# Reshaping a minibinder for a helix-turn-helix protein

Our target is a helix-turn-helix domain protein from Eubacteriales: MVDEWLGKAIRKYLKEQRYTQISISKKTGIPPDKLSASLNGKRRFTFDEYSLICGALGVNTDAFVHPRLPGRKENDANKKI

We begin with this 77-residue, three-helix minibinder: QSAAERARRRFAALIQIILATASSERDVTRAFRYLERFVRENSREGVDFAGLFEEFWDFFSDSLRESAERMYEALQQ

A model of the two together, with the target as the first chain:
């Protein structure tokens, strides 16, 4: 599974709310180089890292997820039709 | 939107996050424990979490499959 969409969504939110990556690194304890790599799609986030980022931003875990569509027409369309 | 609909959306979002993030055996274990806790905290909302989980079944890779099987069995209880 490609992870670029998650990093892109988080980067967009950080820009909109004027958070720096360094501030998030400090709040979460994620090293800056790992955080940057994950945000740019070069490294998968671990689940723990994602949870920490959500906590640091004060958002629920669904804040950055584009919903899986029941129609299954996009990347997962060939599962049920 | 209702509390049940929010719980359904958040559950589906957590599964999608697990698919996007969990990679090591330890990380997979932590991710599914988080999902189990979510279900416990939202059990009173009347959501068919087992049915919803089943909709994602074909997306779980071989590395996630054993944990996904245990999760599904737990949801059916």
């Amino acid at each position: 599974m490609v992870d670029e969409w998650l990093g892109k969504a988080i980067r967009k939110y950080l820009k909109e709310q004027r958070y720096t990556q360094i501030s998030i690194s400090k709040k979460t304890g994620i090293p800056p180089d790992k955080l940057s790599a994950s945000l740019n799609g070069k490294r998968r986030f671990t689940f723990d890292e994602y949870s920490l980022i959500c906590g640091a931003l004060g958002v629920n875990t669904d804040a950055f997820v584009h919903p899986r569509l029941p129609g299954r027409k996009e990347n997962d369309a060939n599962k049920k039709i | 939107q209702s509390a049940a609909e929010r719980a359904r959306r958040r559950f589906a979002a957590l599964i999608q996050i697990i698919l996007a993030t969990a990679s090591s055996e330890r990380d997979v274990t932590r991710a599914f424990r988080y999902l189990e806790r979510f279900v416990r905290e939202n059990s009173r909302e009347g959501v068919d979490f087992a049915g919803l989980f089943e909709e994602f079944w074909d997306f779980f890779s071989d590395s996630l499959r054993e944990s996904a099987e245990r999760m599904y069995e737990a949801l059916q209880q």

The binder's first helix lies across the target's Trp5, Phe47, Tyr50 and loops containing Arg44, Thr61, Asp62 and Val65. Its second helix meets the target's Phe47 and Asp48. Every structure and binding change here is a computer prediction, not an experimental observation.

All mutations are in the binder. Each variant is built on, and compared with, the best design so far: the current lead.

## 1. Leu14Ala/Asp27Ala/Ala31Lys

Leu14, in helix 1, touches the target's Thr61. In helix 2, Asp27 hydrogen-bonds to the backbone of the target's Phe47, and Ala31 rests against that residue.

The result is a large predicted loss, with no reliable binding pose. Removing the hydrogen bond or crowding Phe47 with lysine could each be responsible.

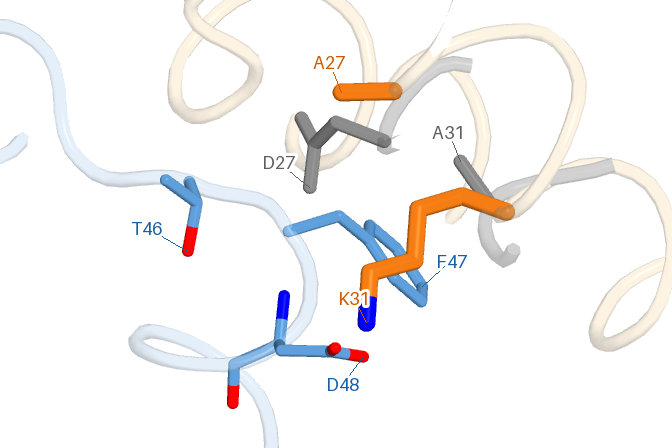
Asp27Ala and Ala31Lys, overlaid on the earlier pose near Thr46, Phe47 and Asp48, with old side chains gray, new ones orange and target residues blue. These views use one predicted model apiece and draw its polar contacts as dashes; a bond that most other predictions lack is treated as absent in the text.

## 2. Asp27Glu/Tyr34Val/Phe59Val

Here Asp27 grows by one carbon. Tyr34, its partner in covering the target's Phe47, shrinks, as does Phe59, which has no lasting target contact from helix 3.

Predicted binding is essentially unchanged. Val34 still reaches Phe47, while Glu27 gives up the backbone hydrogen bond and approaches the target's like-charged Asp48. That bond seems dispensable in this combination.

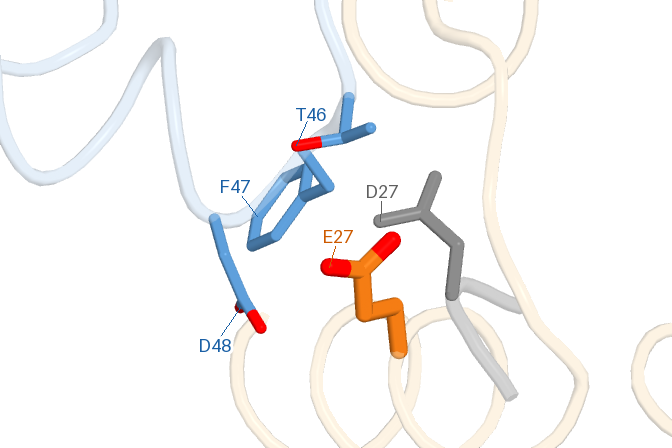
Asp27Glu beside the target's Thr46, Phe47 and Asp48.

## 3. Ala13Ser/Gln16Leu/Leu19Gln

Along helix 1, Ala13 touches the target's Asp62 and Val65, Gln16 touches Val65, and Leu19 makes a backbone hydrogen bond with Arg44.

The prediction holds level. These contacts survive, and Leu16 also reaches the target's Pro67. Serine is probably small enough to stand in for alanine, and a backbone bond need not depend on the side chain.

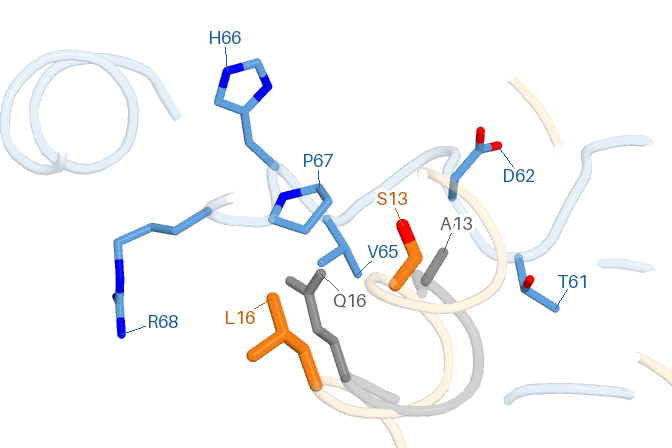
Gln16Leu and Ala13Ser near the target's Asp62, Val65 and Pro67.

## 4. Ile17Met/Ala22Leu/Phe59Tyr

Ile17 nestles among the target's Leu6, Phe47, Tyr50 and Val65. Ala22, in the loop after helix 1, grazes Arg44, while Phe59 lacks a regular partner.

We get a large predicted loss and no trustworthy pose. Long, flexible methionine may fit this hydrophobic hollow less well than branched isoleucine, though the other mutations could contribute.

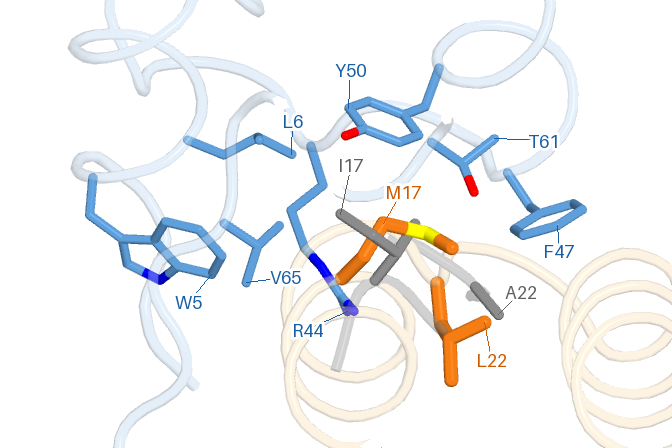
Ile17Met and Ala22Leu with the target's Leu6, Arg44, Phe47 and Tyr50.

## 5. Gln16Glu/Ile17Met/Asp58Tyr

Methionine again replaces Ile17 in the hollow. Gln16, against the target's Val65, gains a charge, and Asp58, without a stable target contact, becomes aromatic.

Again the predicted loss is large, and the binder cannot be placed with confidence. Suspicion of Met17 grows, although it is never tested alone.

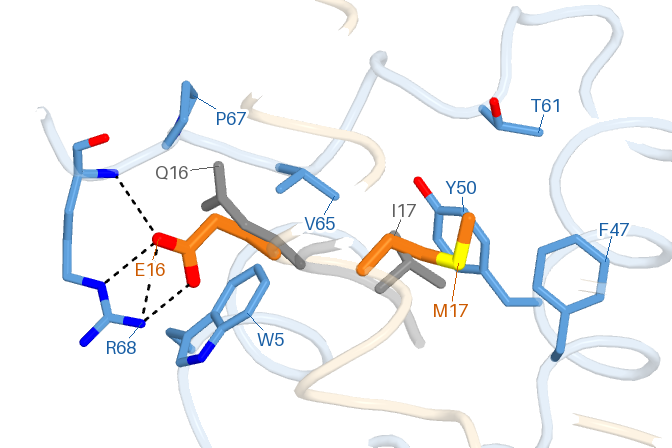
Ile17Met and Gln16Glu near the target's Phe47, Tyr50 and Val65.

## 6. Ala13Glu/Leu19Lys/Tyr34Val

Charges now replace Ala13, beside the target's Asp62, and Leu19, beside Arg44. Tyr34, on the target's Phe47, again becomes valine.

A large predicted loss follows, leaving the pose uncertain. Since Val34 was tolerated earlier, the likelier causes are the new charges, each placed next to a like charge on the target.

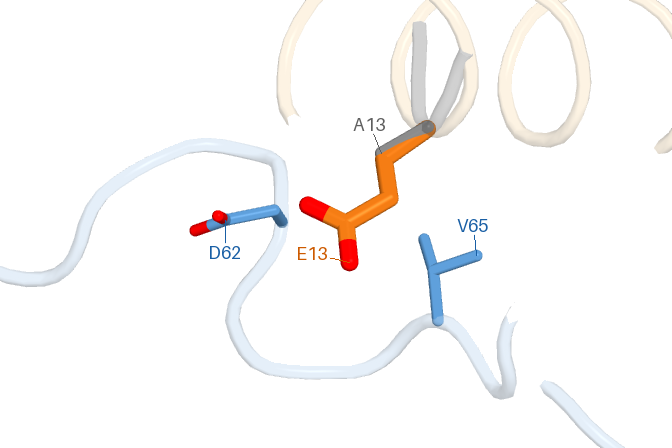
Ala13Glu overlaid on the earlier pose, beside the target's Asp62 and Val65.

## 7. Ile18Met/Leu19His/Phe56Gln

Ile18 leans on the target's Phe47, and Leu19 bonds to Arg44 through its backbone. Phe56, in helix 3, makes no consistent target contact.

This is a predicted loss. Met18 leaves Phe47, His19 only grazes Arg44, and Gln56 brushes the target's Arg68. The weakened helix 1 contacts may explain it, or polar Gln56 may unsettle the binder's fold.

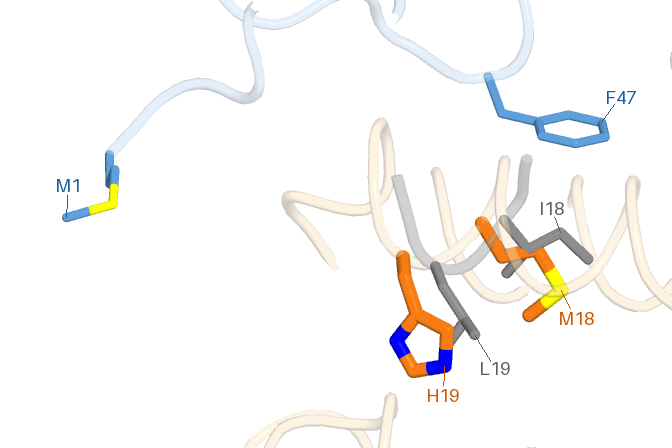
Leu19His and Ile18Met with the target's Met1 and Phe47.

## 8. Thr21Met/Tyr34Phe/Phe59Tyr

Thr21 ends helix 1, touching the target's Phe45 and Thr46 and making a backbone hydrogen bond with Arg44. Tyr34, on the target's Phe47, loses its hydroxyl, while Phe59, still without a partner, gains one.

No dependable pose emerges, and the predicted loss is large. Methionine may be too long for threonine's snug position, but Tyr59 also appeared in variant 4 and cannot be cleared.

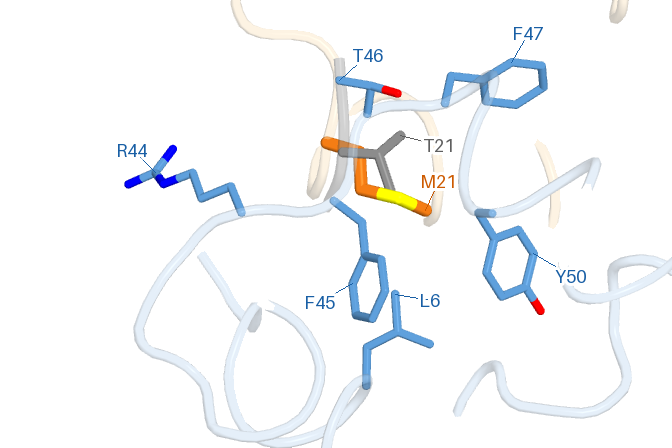
Thr21Met against the target's Arg44, Phe45 and Thr46.

## 9. Ala12Ile/Ile17Val/Tyr34His

Ala12, in helix 1, has no lasting target contact. Ile17 occupies the hydrophobic hollow, and Tyr34 lies on the target's Phe47.

The model gives a large predicted gain, and this variant becomes the current lead. Ile12 reaches the target's Pro67, Arg68 and Leu69. Val17 keeps Phe47 and Tyr50, while His34 keeps Phe47 and adds a hydrogen bond to Thr61. The added packing and polar bond plausibly help, and valine may ease the fit, but we cannot divide the credit.

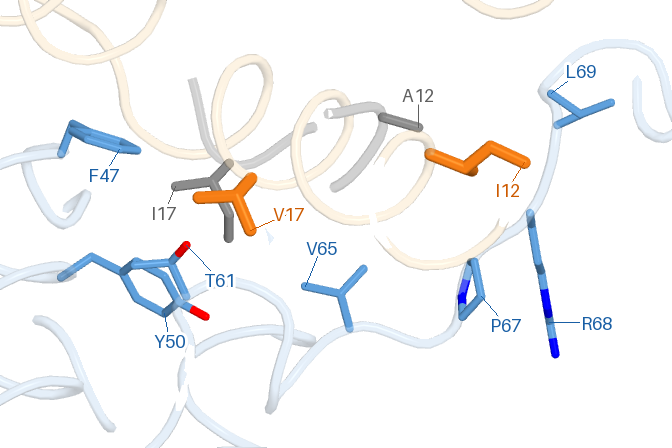
Ile17Val and Ala12Ile with the target's Phe47, Tyr50 and Pro67 through Leu69.

## 10. Glu25Pro/Thr29Glu/Arg33Ala

All of these positions lie in helix 2, and none has a sustained contact with the target.

They bring a predicted gain and are carried into the current lead. The new residues make no sustained contacts either, so the interface offers no explanation. Proline near the helix's start and helix-friendly glutamate and alanine might steady the fold.

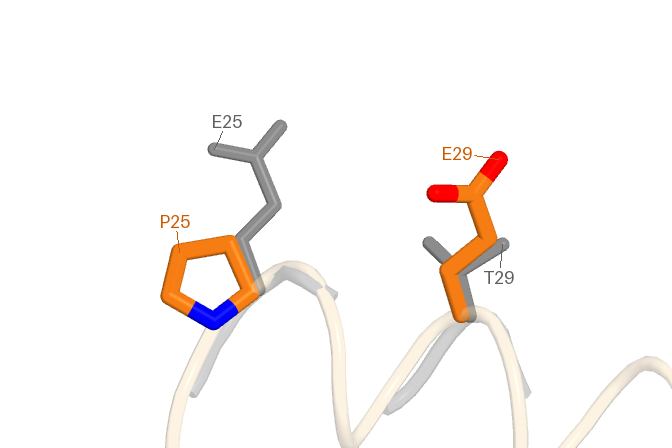
Glu25Pro and Thr29Glu, with no target residue near enough to draw.

## 11. Ala13Tyr/Ala22Glu/Ala31Val

Ala13 sits against the target's Asp62 and Val65, Ala22 skims Arg44 and Phe47, and Ala31 touches Phe47.

Enlarging them produces a large predicted loss, without a credible pose. Crowding is a reasonable guess: position 13 has tolerated serine, whereas variants with bigger residues there, or at 31, have fared poorly.

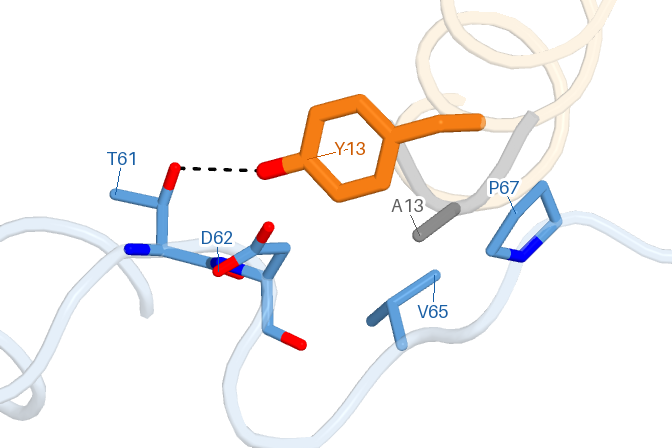
Ala13Tyr near the target's Asp62, Val65 and Pro67.

## 12. Ala22Tyr/Arg30Lys/Glu55Trp

Ala22 lightly touches the target, and Arg30 forms a salt bridge with its Asp48. In the current lead, Glu55 of helix 3 contacts the target's Leu69 and pairs with Arg72.

The outcome is a predicted loss. Lys30 preserves its salt bridge, and Tyr22 merely brushes Arg44. Trp55 spreads over the target's Leu69, Pro70, Arg72 and Asn75, but that packing may not repay the lost charge pair.

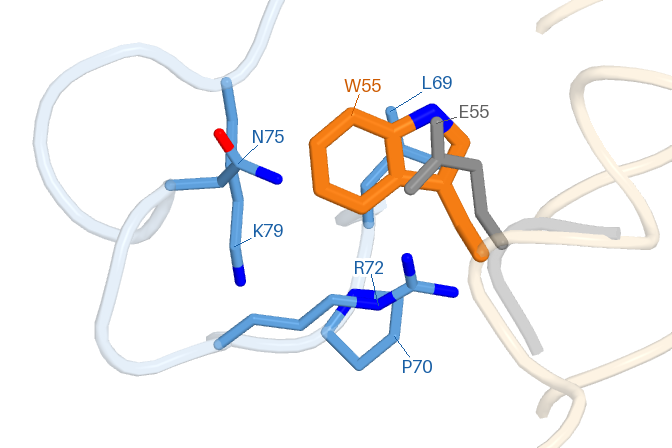
Glu55Trp among the target's Leu69, Pro70, Arg72 and Asn75.

## 13. Ala20Asn/Arg30Asn/Phe59Trp

Ala20, in helix 1, rests on the target's Trp5 and makes a backbone hydrogen bond with Arg44. Arg30 pairs with Asp48, and Phe59 now touches the target's Pro70.

Here we see a large predicted loss. Asn20 keeps alanine's contacts, but binder residues 19 and 21 lose their backbone bonds to Arg44. Asn30 trades the salt bridge for a hydrogen bond. These losses apparently outweigh Trp59's new contacts with the target's Gly71 and Lys73.

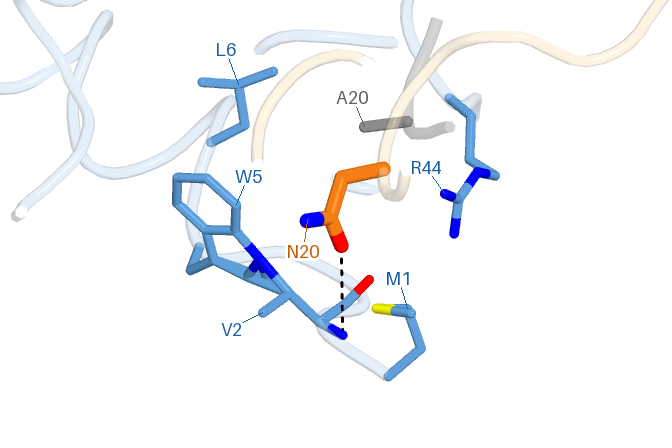
Ala20Asn beside the target's Trp5, Leu6 and Arg44.

## 14. Arg10His/Leu52Phe/Phe56Lys

Arg10, in helix 1, forms a salt bridge with the target's Asp62. In helix 3, Leu52 grazes the target's Leu69, and Phe56 covers Leu69 and Pro70.

The predicted loss is large. His10 hydrogen-bonds to the target's Thr61 but forfeits the salt bridge. Phe52 packs against Leu69, while Lys56 disengages. Losing both a charge pair and an aromatic contact probably costs more than the additions return.

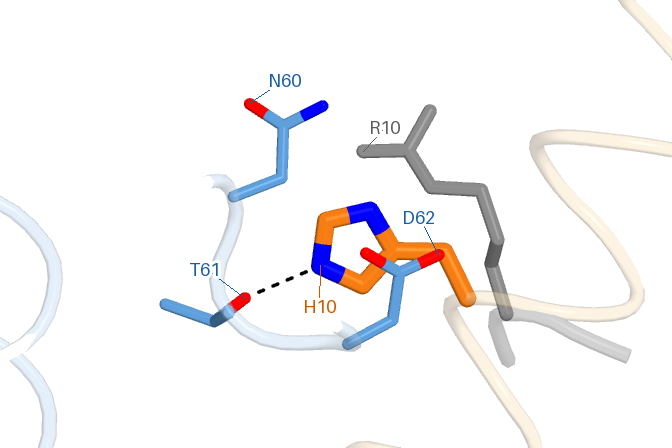
Arg10His near the target's Asn60, Thr61 and Asp62.

## 15. Ala13Ser/Asp27Glu/His34Tyr

Ala13 touches the target's Asp62 and Val65, and Asp27 bonds to the backbone of Phe47 and Asp48. His34 contacts Phe47 and hydrogen-bonds to Thr61.

Together the mutations give a large predicted loss. Ser13 retains its contacts, Glu27 loses Phe47, and Tyr34 loses Thr61. Because Ser13 and Glu27 were each tolerated in earlier combinations, the histidine's bond looks important, though the surrounding design has changed since then.

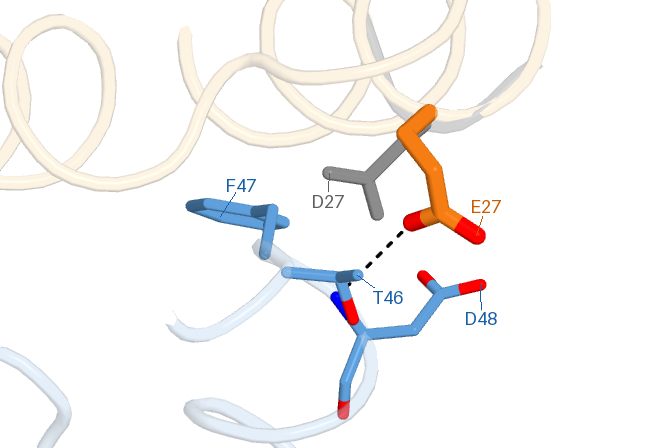
Asp27Glu next to the target's Thr46, Phe47 and Asp48.

## 16. Arg9Gln/Ile12Val/Gln16Glu

These helix 1 residues face the target's loop: Arg9 touches Pro67, Ile12 spans Pro67 through Leu69, and Gln16 bonds to the backbone of His66 and Arg68.

This too is a large predicted loss. Gln9 lets go, and Val12 retains only Pro67. Glu16 bonds to the backbone of Arg68 and Leu69 instead, perhaps because it lacks glutamine's hydrogen-bond donor. The grip on this loop seems to loosen.

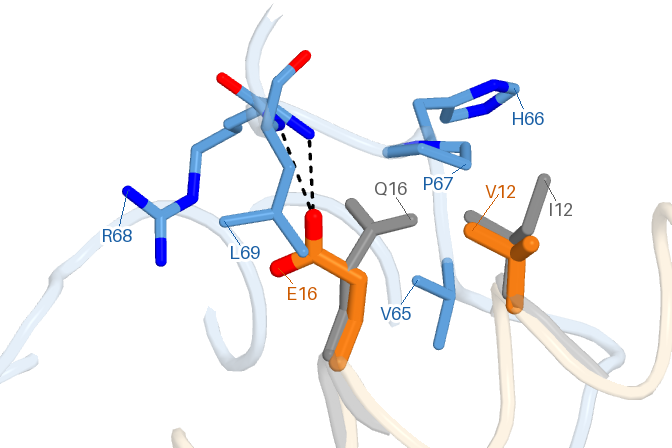
Gln16Glu and Ile12Val along the target's Val65 through Leu69.

## 17. Ile12Leu/Leu14His/Leu19Tyr

Ile12 lies on the target's Pro67 through Leu69, Leu14 touches Thr61, and Leu19 makes its backbone bond with Arg44.

The model returns a large predicted loss. His14 hydrogen-bonds to Thr61 and Tyr19 reaches the target's Pro70, but Leu12 loses hold of the loop and the binder's Thr21 loses its Arg44 bond. Leucine is isoleucine's isomer, so shape may matter at position 12.

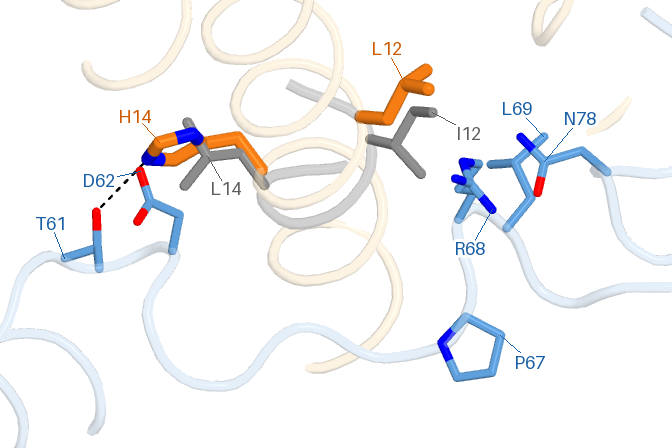
Ile12Leu and Leu14His with the target's Thr61, Asp62 and Pro67 through Leu69.

## 18. Arg10Val/Ala20Ser/Phe59Leu

Arg10 pairs with the target's Asp62, Ala20 rests on Trp5, and Phe59 touches Pro70.

We find a large predicted loss. Ser20 adds a hydrogen bond to the target's Asp3, and Leu59 keeps Pro70. Val10 still touches Asp62 but cannot form a salt bridge, the likeliest cost given variant 14.

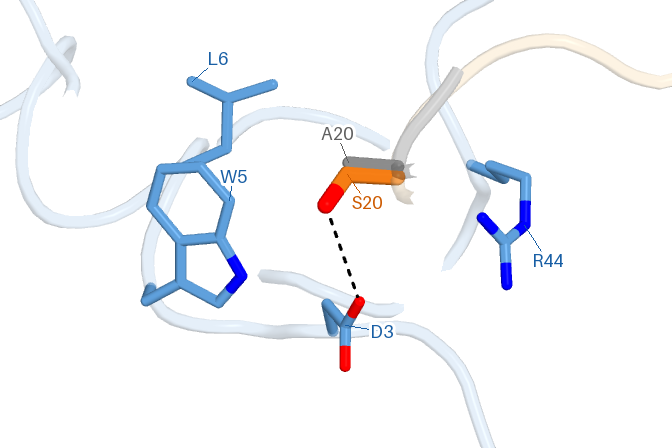
Ala20Ser near the target's Asp3, Trp5 and Arg44.

## What the target wants

The best design is variant 10, carrying Ala12Ile/Ile17Val/Glu25Pro/Thr29Glu/Arg33Ala/Tyr34His. It shows a large predicted gain over the start, with a confidently modelled interface.

Its sequence is: QSAAERARRRFIALIQVILATASSPRDVERAFAHLERFVRENSREGVDFAGLFEEFWDFFSDSLRESAERMYEALQQ

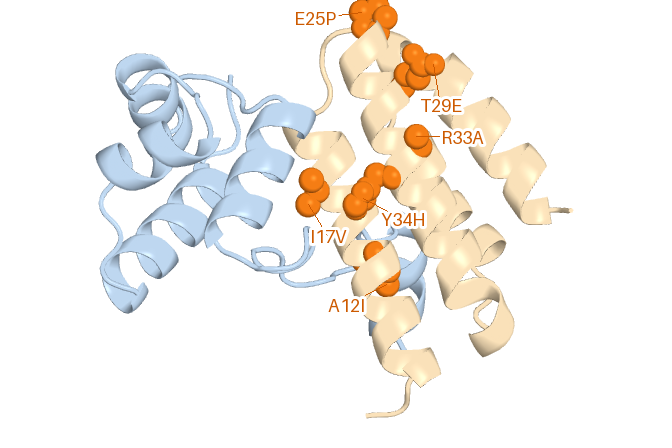
The final complex, with the target pale blue, the binder pale orange and side chains that differ from the start as orange spheres.

Mutations always came in groups, so individual preferences are inferences. The predictions favor a compact, branched side chain at binder position 17, against the target's Phe47 and Tyr50, and histidine at 34 to link Phe47 with Thr61. For the target's loop from His66 to Pro70, they favor isoleucine at 12, glutamine at 16 and phenylalanine at 56.

Around that packing, they favor salt bridges from the binder's Arg10, Arg30 and Glu55 to the target's Asp62, Asp48 and Arg72, respectively. Binder residues 19 to 21 should keep their backbone bonds with the target's Arg44, and Asp27 its bonds to the target's backbone. Proline, glutamate and alanine are favored at 25, 29 and 33, away from the interface.

The predictions argue against bulk at binder positions 13, 20 and 31, methionine at 17 or 21, and new charges facing like charges. Above all, they discourage trading an existing salt bridge or backbone bond for extra contact elsewhere.